Substitutions in a minibinder against a Fusobacterium UTRA domain-containing protein

Target, a UTRA domain-containing protein from Fusobacterium: MENSTYVENLEIVKGEKEIIKKLGISKDEEYFKLIRIRKIEGERIIIDKDYIPRKYVANIPLKAAQDSLYEYLENDLGMKISYCTKEITVHKVTDEDRELLDMKDFDMVVVVKSFTYLEGGHLFQYTEARHRPDKFKFIDYAYREKRR

Starting design, a 76-residue minibinder: DVDFKIVIDGNNRELIVTAEYLPDGRLAIILDVGKLRLVVPFDEDDEEYRIVIQSRREYEDDDVVTKRIISRERIN

Predicted starting complex, target first:
Amino acid sequence: MENSTYVENLEIVKGEKEIIKKLGISKDEEYFKLIRIRKIEGERIIIDKDYIPRKYVANIPLKAAQDSLYEYLENDLGMKISYCTKEITVHKVTDEDRELLDMKDFDMVVVVKSFTYLEGGHLFQYTEARHRPDKFKFIDYAYREKRR
Amino acid sequence: DVDFKIVIDGNNRELIVTAEYLPDGRLAIILDVGKLRLVVPFDEDDEEYRIVIQSRREYEDDDVVTKRIISRERIN
């Protein structure tokens, strides 16, 4: 089993101060908290933390979270993504990083924070991805695609 | 506060982002945009910077076009 992803946590929460600030919601608004760990060549390399307000997504089935969250959001729910901002920084490893990842002798993580907006300018998802540096690779294309 | 800005708005201009340790021990983010390669070192004891990548989907008739802007910004 070389590459895989597993769901570490999927729950409905509210009131986490940093998260509600990033999502632009009140402390009384619920959101999904999804933590997934990606294995590359048998090693735990990436922590993906996803936060989605329930006002945009009523339910996230575990199977969708395990298989393809974005396919579920776009294809099954019909969400139309308009704009995305990614912020990349480098940080020292935390205790959580060492607990959830096979950090070996690496003392730094590459952190990608993503803010994803629907048509109409609504921020519907905040993501924090934490990568072991030697396996960090992000590829992006500027493509023209047919509308459906 | 923006140190540099790169605009990518055409086909076949892929962006590849990786990380490498420099000989001096700092971790750098490597941005490859076509033939252009930028090396962005991160230093934990100085001003903190972030690399910002903005992607926007624009609708043109039957097409959806993705445009990207890449910059380095200070964290305030």

The site is built mainly from β-strands, which the binder joins through backbone hydrogen bonds. Binder strand 2 pairs with target Phe138 and Asp140, strand 5 runs along target Ser82 to Ile88, and strand 6 pairs with target Tyr143 and Glu145. Binder Val17, Ala19, Leu27, Ile29 and Ile53 cover a hydrophobic patch formed by target Ile88, Val90, Val110, Pro133, Phe136 and Phe138. Salt bridges reach target residues including Glu87, Lys92, Asp140 and Arg144.

All structures and outcomes here come from a prediction model, not from measurement, and real binding may differ. Each candidate is made from and compared with the working design, the best sequence up to that point.

For E14L, the model expects binding to hold. Binder Glu14, on strand 2, lies against target Tyr141 and hydrogen-bonds to it. Leucine keeps the packing without the bond, which suggests that the bond adds little. The substitution is not kept.

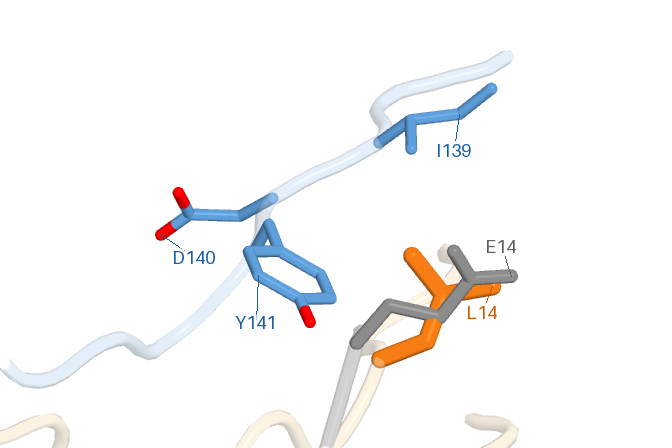
E14L beside target Ile139, Asp140 and Tyr141, with the old side chain in gray, the new one in orange and target residues in blue. In every panel, a dashed line is a polar contact in that particular model; the text goes by what most predictions agree on, which may be fewer bonds.

The sequence containing E14H/V64H is predicted to bind about as tightly as the working design. Binder His14 has no stable contact with the target. On strand 6, His64 rests against target Glu145, whereas valine pairs with that residue's backbone and touches target Arg147. These changes appear tolerable, but neither is adopted.

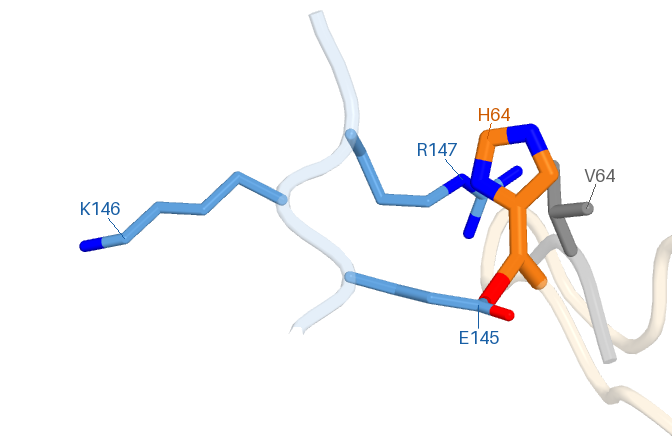
V64H with target Glu145, Lys146 and Arg147.

The V17D/L27Y candidate is modelled as a far weaker binder than the working design. Binder Val17 normally sits against target Phe136 and Phe138, and binder Leu27, on strand 3, against target Val90 and Pro133. The model cannot place the candidate reliably, so its new contacts are unknown. Burying a carboxylate among aromatic rings could be responsible, as could crowding by the larger tyrosine.

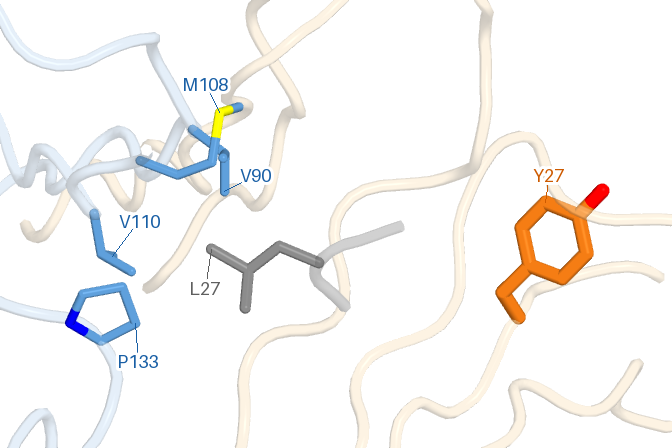
L27Y laid onto the working design's pose, with target Val90, Met108, Val110 and Pro133.

The V17T/F42I candidate is expected to bind the target worse. Binder Thr17 retains the backbone bond to target Phe138 and the contact with Phe136, but no longer packs against Phe138. In a binder loop, Ile42 reaches target Val90 while losing the phenylalanine's contact with Thr89. Reduced packing is a plausible cause, although the loss cannot be assigned to either substitution.

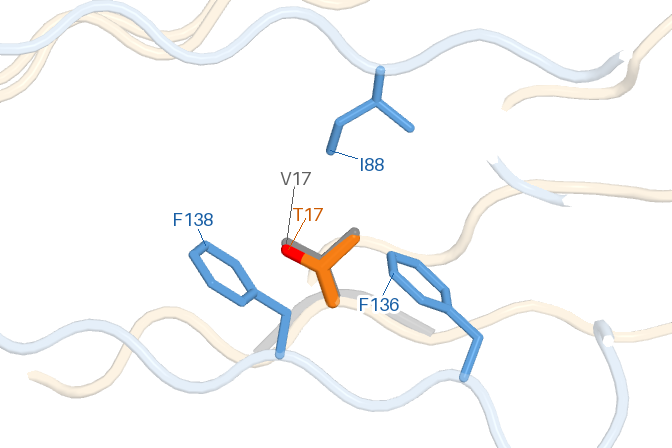
V17T with target Ile88, Phe136 and Phe138.

Between I51E and the working design, the predicted advantage goes to the working design by a wide margin. Binder Ile51, on strand 5, pairs with the backbone of target Ile88, and with glutamate there the model finds no dependable bound arrangement. A backbone contact alone does not explain this sensitivity. Isoleucine favors β-structure, so a flexible, charged replacement may unsettle the strand or its packing within the binder.

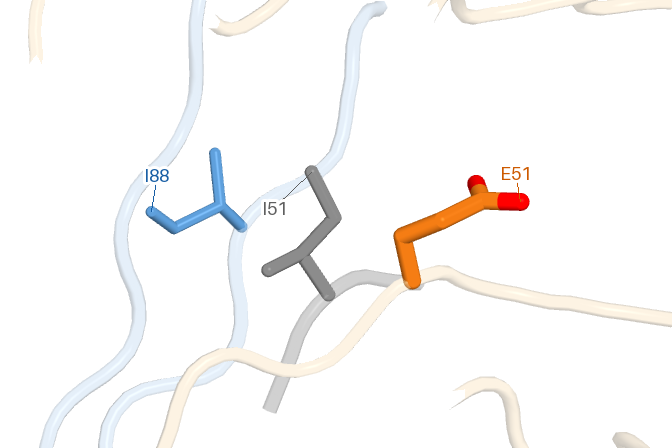
I51E laid onto the working design's pose, with target Ile88.

If Y21K/S55A is made, computed binding stays put. Binder Lys21, on strand 2, gives up the tyrosine's packing against target Phe106 and its hydrogen bond to Asp107. On strand 5, Ala55 preserves the serine's backbone pairing with target Cys84. Neither original side chain seems essential here, and the working design is unchanged.

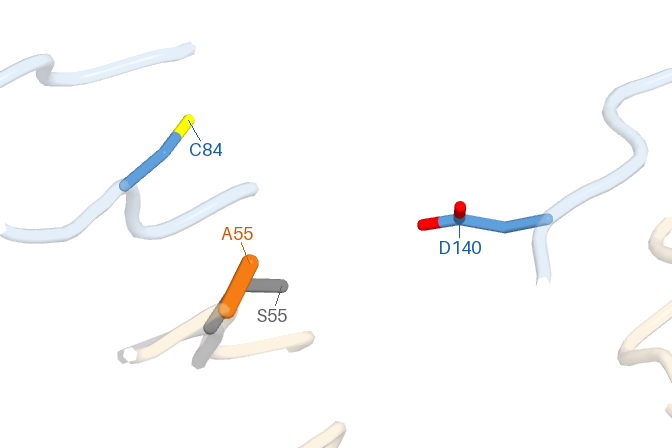
S55A with target Cys84 and Asp140.

For D61K, the model expects no appreciable change in binding. This binder loop position only grazes target Arg147 with either side chain, which probably explains why reversing its charge matters so little. Asp61 stays.

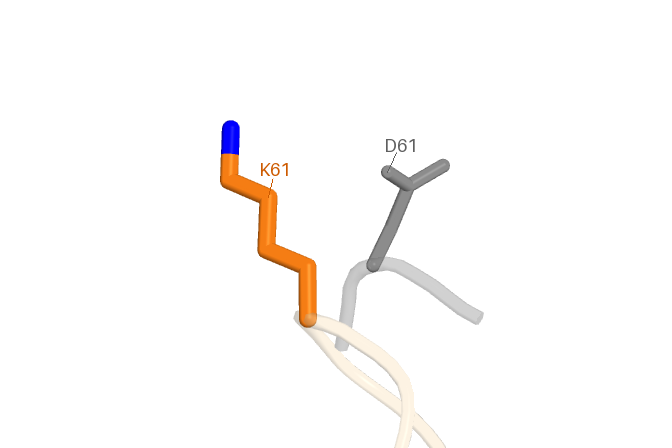
D61K, with no target residue near enough to be drawn.

The sequence containing R13G/T66Y is predicted to bind the target more tightly. Binder Arg13, in a loop, has only a glancing contact with target Ala142, and glycine makes no persistent contact in this candidate. On strand 6, Tyr66 keeps the threonine's backbone bond to target Tyr143, adds packing against Tyr143 and Glu145, and hydrogen-bonds to Glu145. Meanwhile, binder Arg56 and Arg57 lose contacts with target Tyr83, Glu74 and Ser82. The added aromatic surface is a plausible source of the gain, but glycine may also relax the loop. Both substitutions enter the working design.

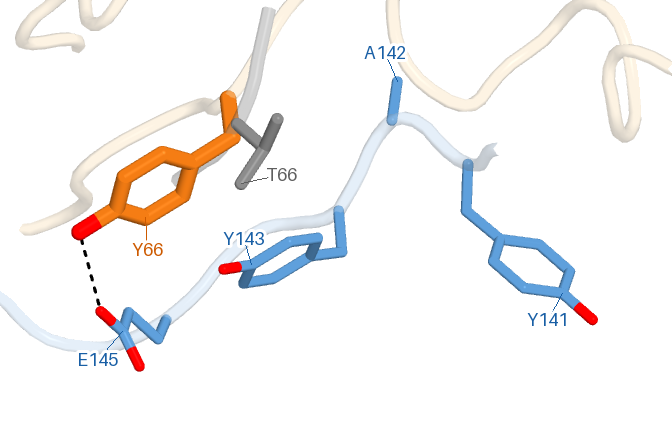
T66Y with target Tyr141, Ala142, Tyr143 and Glu145.

The I16Y/Y66F/R68K candidate is expected to bind about as well as the new working design. On strand 2, binder Tyr16 touches target Ile139 but loses the isoleucine's contact with Lys137. Binder Phe66 retains the ring packing without the hydrogen bond to target Glu145, hinting that the hydroxyl is dispensable. On strand 6, Lys68 keeps the salt bridge to target Asp140 and trades a bond to the Tyr141 backbone for packing against Tyr141 and Ala142. Opposing effects could be cancelling, and none of these substitutions is kept.

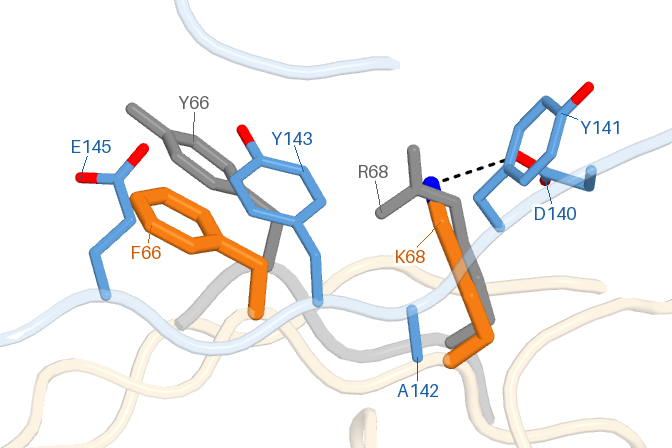
Y66F/R68K with target Asp140, Tyr141, Ala142, Tyr143 and Glu145.

The R68I candidate binds the target better in the model. Binder Ile68 gives up the arginine's salt bridge to target Asp140 and its bond to the Tyr141 backbone, and lies across Asp140, Tyr141 and Ala142. Nearby, binder Tyr66 moves its hydrogen bond from target Glu145 to Asp140, while binder Gln54 and Arg56 gain contacts with target Thr85 and Tyr83. Lysine reaches the same residues as isoleucine in the preceding candidate without a net gain. The benefit may therefore come from a compact, nonpolar side chain that favors a strand, or from the adjustments around it. R68I is carried forward.

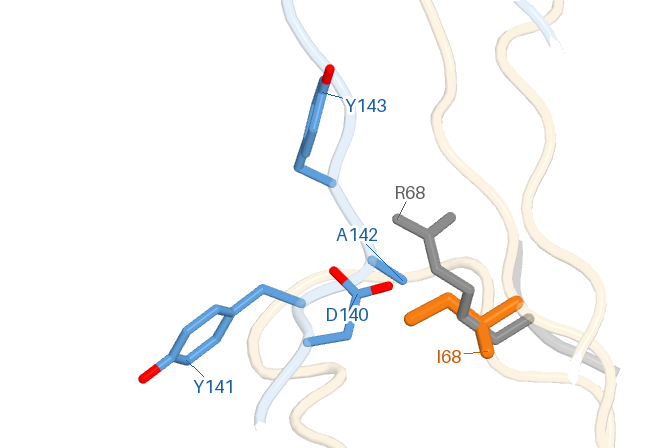
R68I with target Asp140, Tyr141, Ala142 and Tyr143.

Comparing L27K/R57E with the working design, predicted binding strongly favors the working design. The substitutions replace binder Leu27, which covers target Val90 and Pro133, and binder Arg57 on strand 5, which bonds to the backbone of target Ile81 and Ser82. No trustworthy complex emerges. A charge at the hydrophobic patch is a likely liability, though the charge reversal at position 57 may contribute.

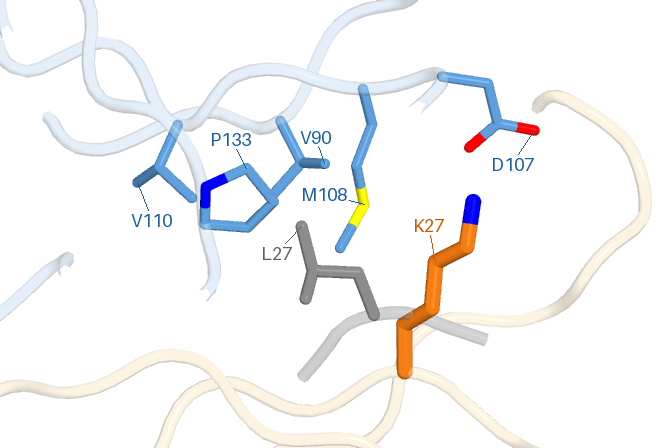
L27K with target Val90, Asp107, Met108, Val110 and Pro133.

If E44R is made, modelled binding stays level. In the working design, binder loop residue Glu44 lies against target Lys92 and Met108. Arginine keeps the Met108 contact and forms a salt bridge with target Asp107. Binder Tyr21 gains contact with target Pro133, but binder Asp45 loses its bond to the backbone of target Lys92. The exchange appears even, and the candidate is set aside.

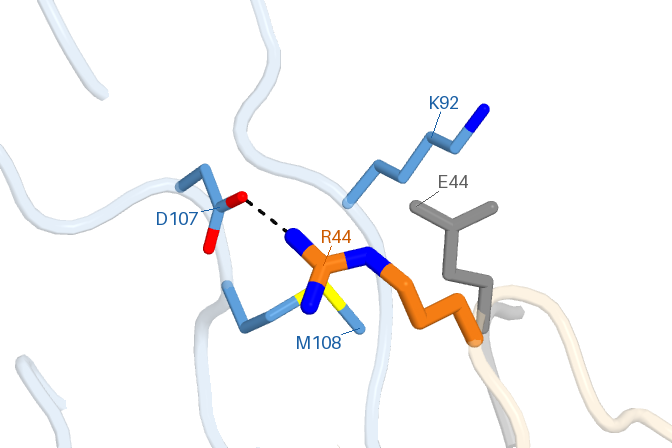
E44R with target Lys92, Asp107 and Met108.

For D63Y, the model expects binding to hold steady. Binder Asp63, on strand 6, forms a salt bridge with target Arg144, whereas tyrosine spreads over Arg144, Glu145 and Lys146. Broader packing may compensate for the lost charge pair. The working design retains Asp63.

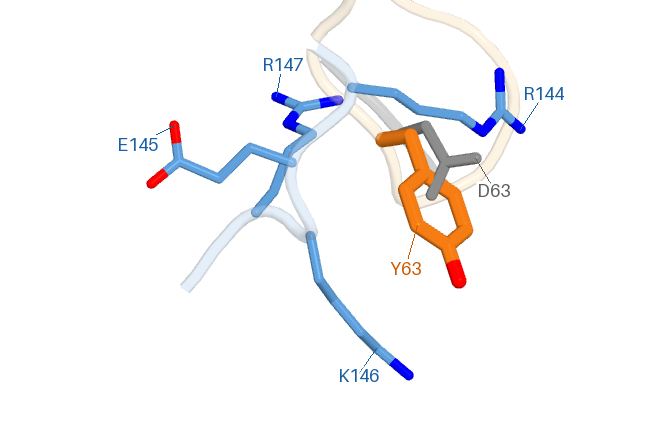
D63Y with target Arg144, Glu145, Lys146 and Arg147.

The sequence containing I16T is predicted to bind with essentially unchanged tightness. Binder Thr16 stays against target Lys137 but loses the isoleucine's contact with Ile139. Threonine is also β-branched and suits a strand, and the missing contact seems to matter little. The candidate does not replace the working design.

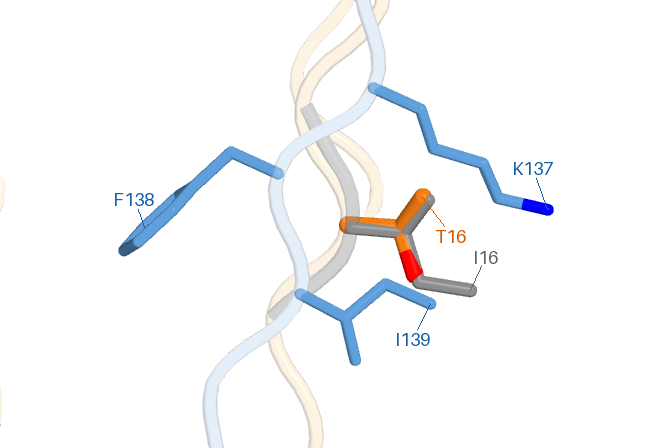
I16T with target Lys137, Phe138 and Ile139.

The I16T/L27I/E44R candidate is modelled as a stronger binder than the working design. Binder Thr16 and Arg44 make the same contacts as they do singly. Binder Ile27 keeps the leucine's contacts with target Val90 and Pro133 and also reaches Met108. Binder Tyr21 gains hydrogen bonds to the backbone of target Asp107 and Met108, along with contact with Pro133. Because I16T and E44R are each neutral alone, a closer hydrophobic fit at position 27 is a reasonable inference, but L27I is not tested alone and the substitutions may act together. All three are carried forward.

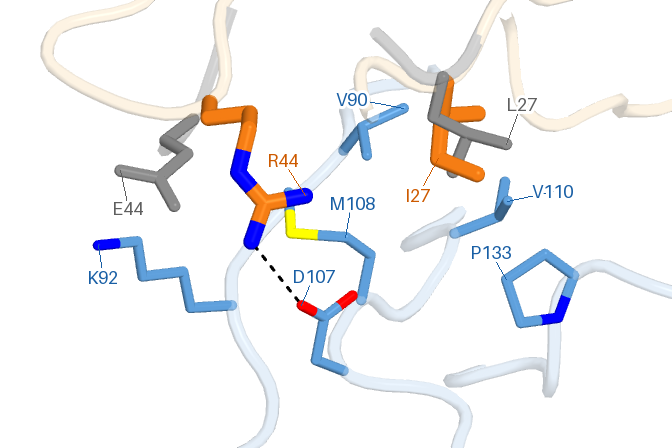
L27I/E44R with target Val90, Lys92, Asp107, Met108, Val110 and Pro133.

The R44P candidate is expected to bind the target about equally well. Binder Pro44 loses the salt bridge to target Asp107 and settles against His91, Lys92 and Met108. Binder Tyr21 also loses its new bonds to the target backbone. Either these polar contacts contribute little or the proline's packing makes up for them. Arg44 stays.

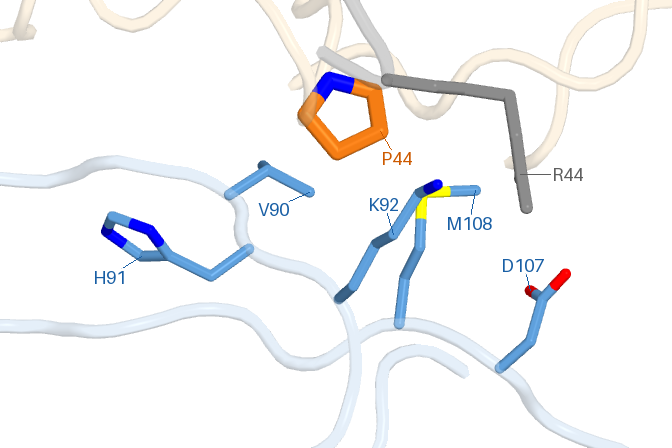
R44P with target Val90, His91, Lys92, Asp107 and Met108.

Between I53Y/D62W/D63Q and the working design, the working design has a large advantage in predicted binding. On strand 5, binder Tyr53 keeps the isoleucine's backbone bond to target Lys86 and its contact with Phe138, adding packing against Lys86 and Asp140 and a hydrogen bond to Asp140. Binder Trp62 preserves the loop's backbone bond to target Arg147, while binder Gln63 loses salt bridges to target Arg144 and Lys146. Binder Tyr66 also loses its bond to target Asp140. Since D63Y is tolerated, the lost salt bridges are unlikely to be the whole explanation. Crowding at position 53 or strain from tryptophan in the loop is possible, but the contacts do not settle the cause.

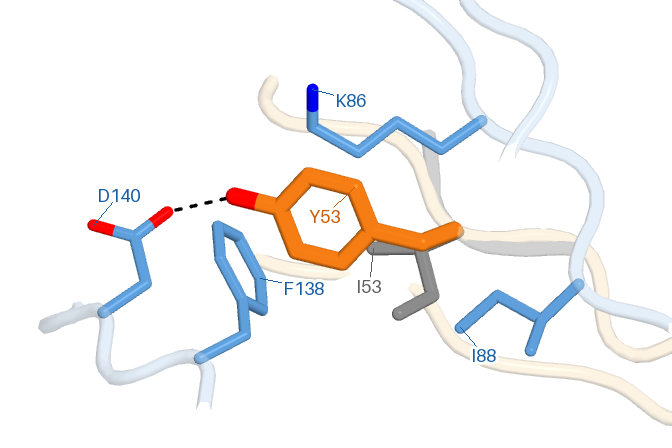
I53Y with target Lys86, Ile88, Phe138 and Asp140.

The best design overall carries R13G/I16T/L27I/E44R/T66Y/R68I and is predicted to bind far better than the starting design. Its interface is modelled with confidence, and in this complex binder Gly13 also pairs with the backbone of target Ala142.

Final design: DVDFKIVIDGNNGELTVTAEYLPDGRIAIILDVGKLRLVVPFDRDDEEYRIVIQSRREYEDDDVVYKIIISRERIN

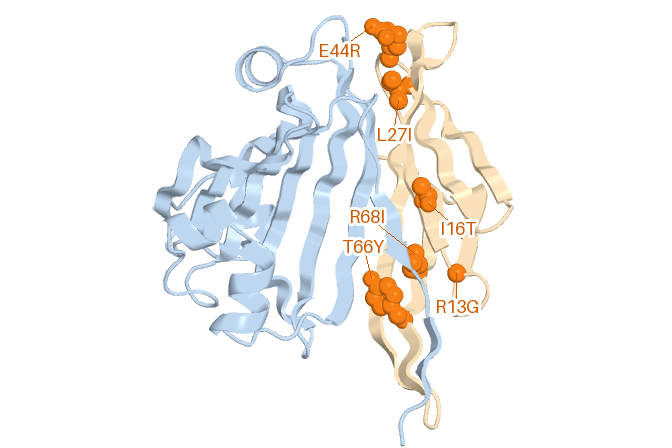
The whole final complex, with the target in pale blue, the binder in pale orange and side chains that differ from the start as orange spheres.

Against this target, the predictions favor a binder that pairs strands 2, 5 and 6 with the target backbone and covers the hydrophobic patch with moderately sized nonpolar side chains. Binder Val17 and Ile53 meet target Phe138, binder Ile27 fits against target Val90, Met108 and Pro133, and binder Ile51 pairs with target Ile88. Binder Ile29 and Phe42 add cover around target Val90. Along target Asp140 to Tyr143, the favored designs have an aromatic ring at binder position 66, introduced together with Gly13, and isoleucine at 68, the only gain traced to a single substitution.

Binder positions 14, 16, 44, 61 and 63 accept varied side chains, and individual salt bridges there appear exchangeable for packing. The predictions argue against glutamate at binder position 51. With less certainty, because the substitutions come in combination, they also argue against polar or charged residues at 17, lysine or tyrosine at 27, a smaller side chain at 42 and a bulky ring at 53.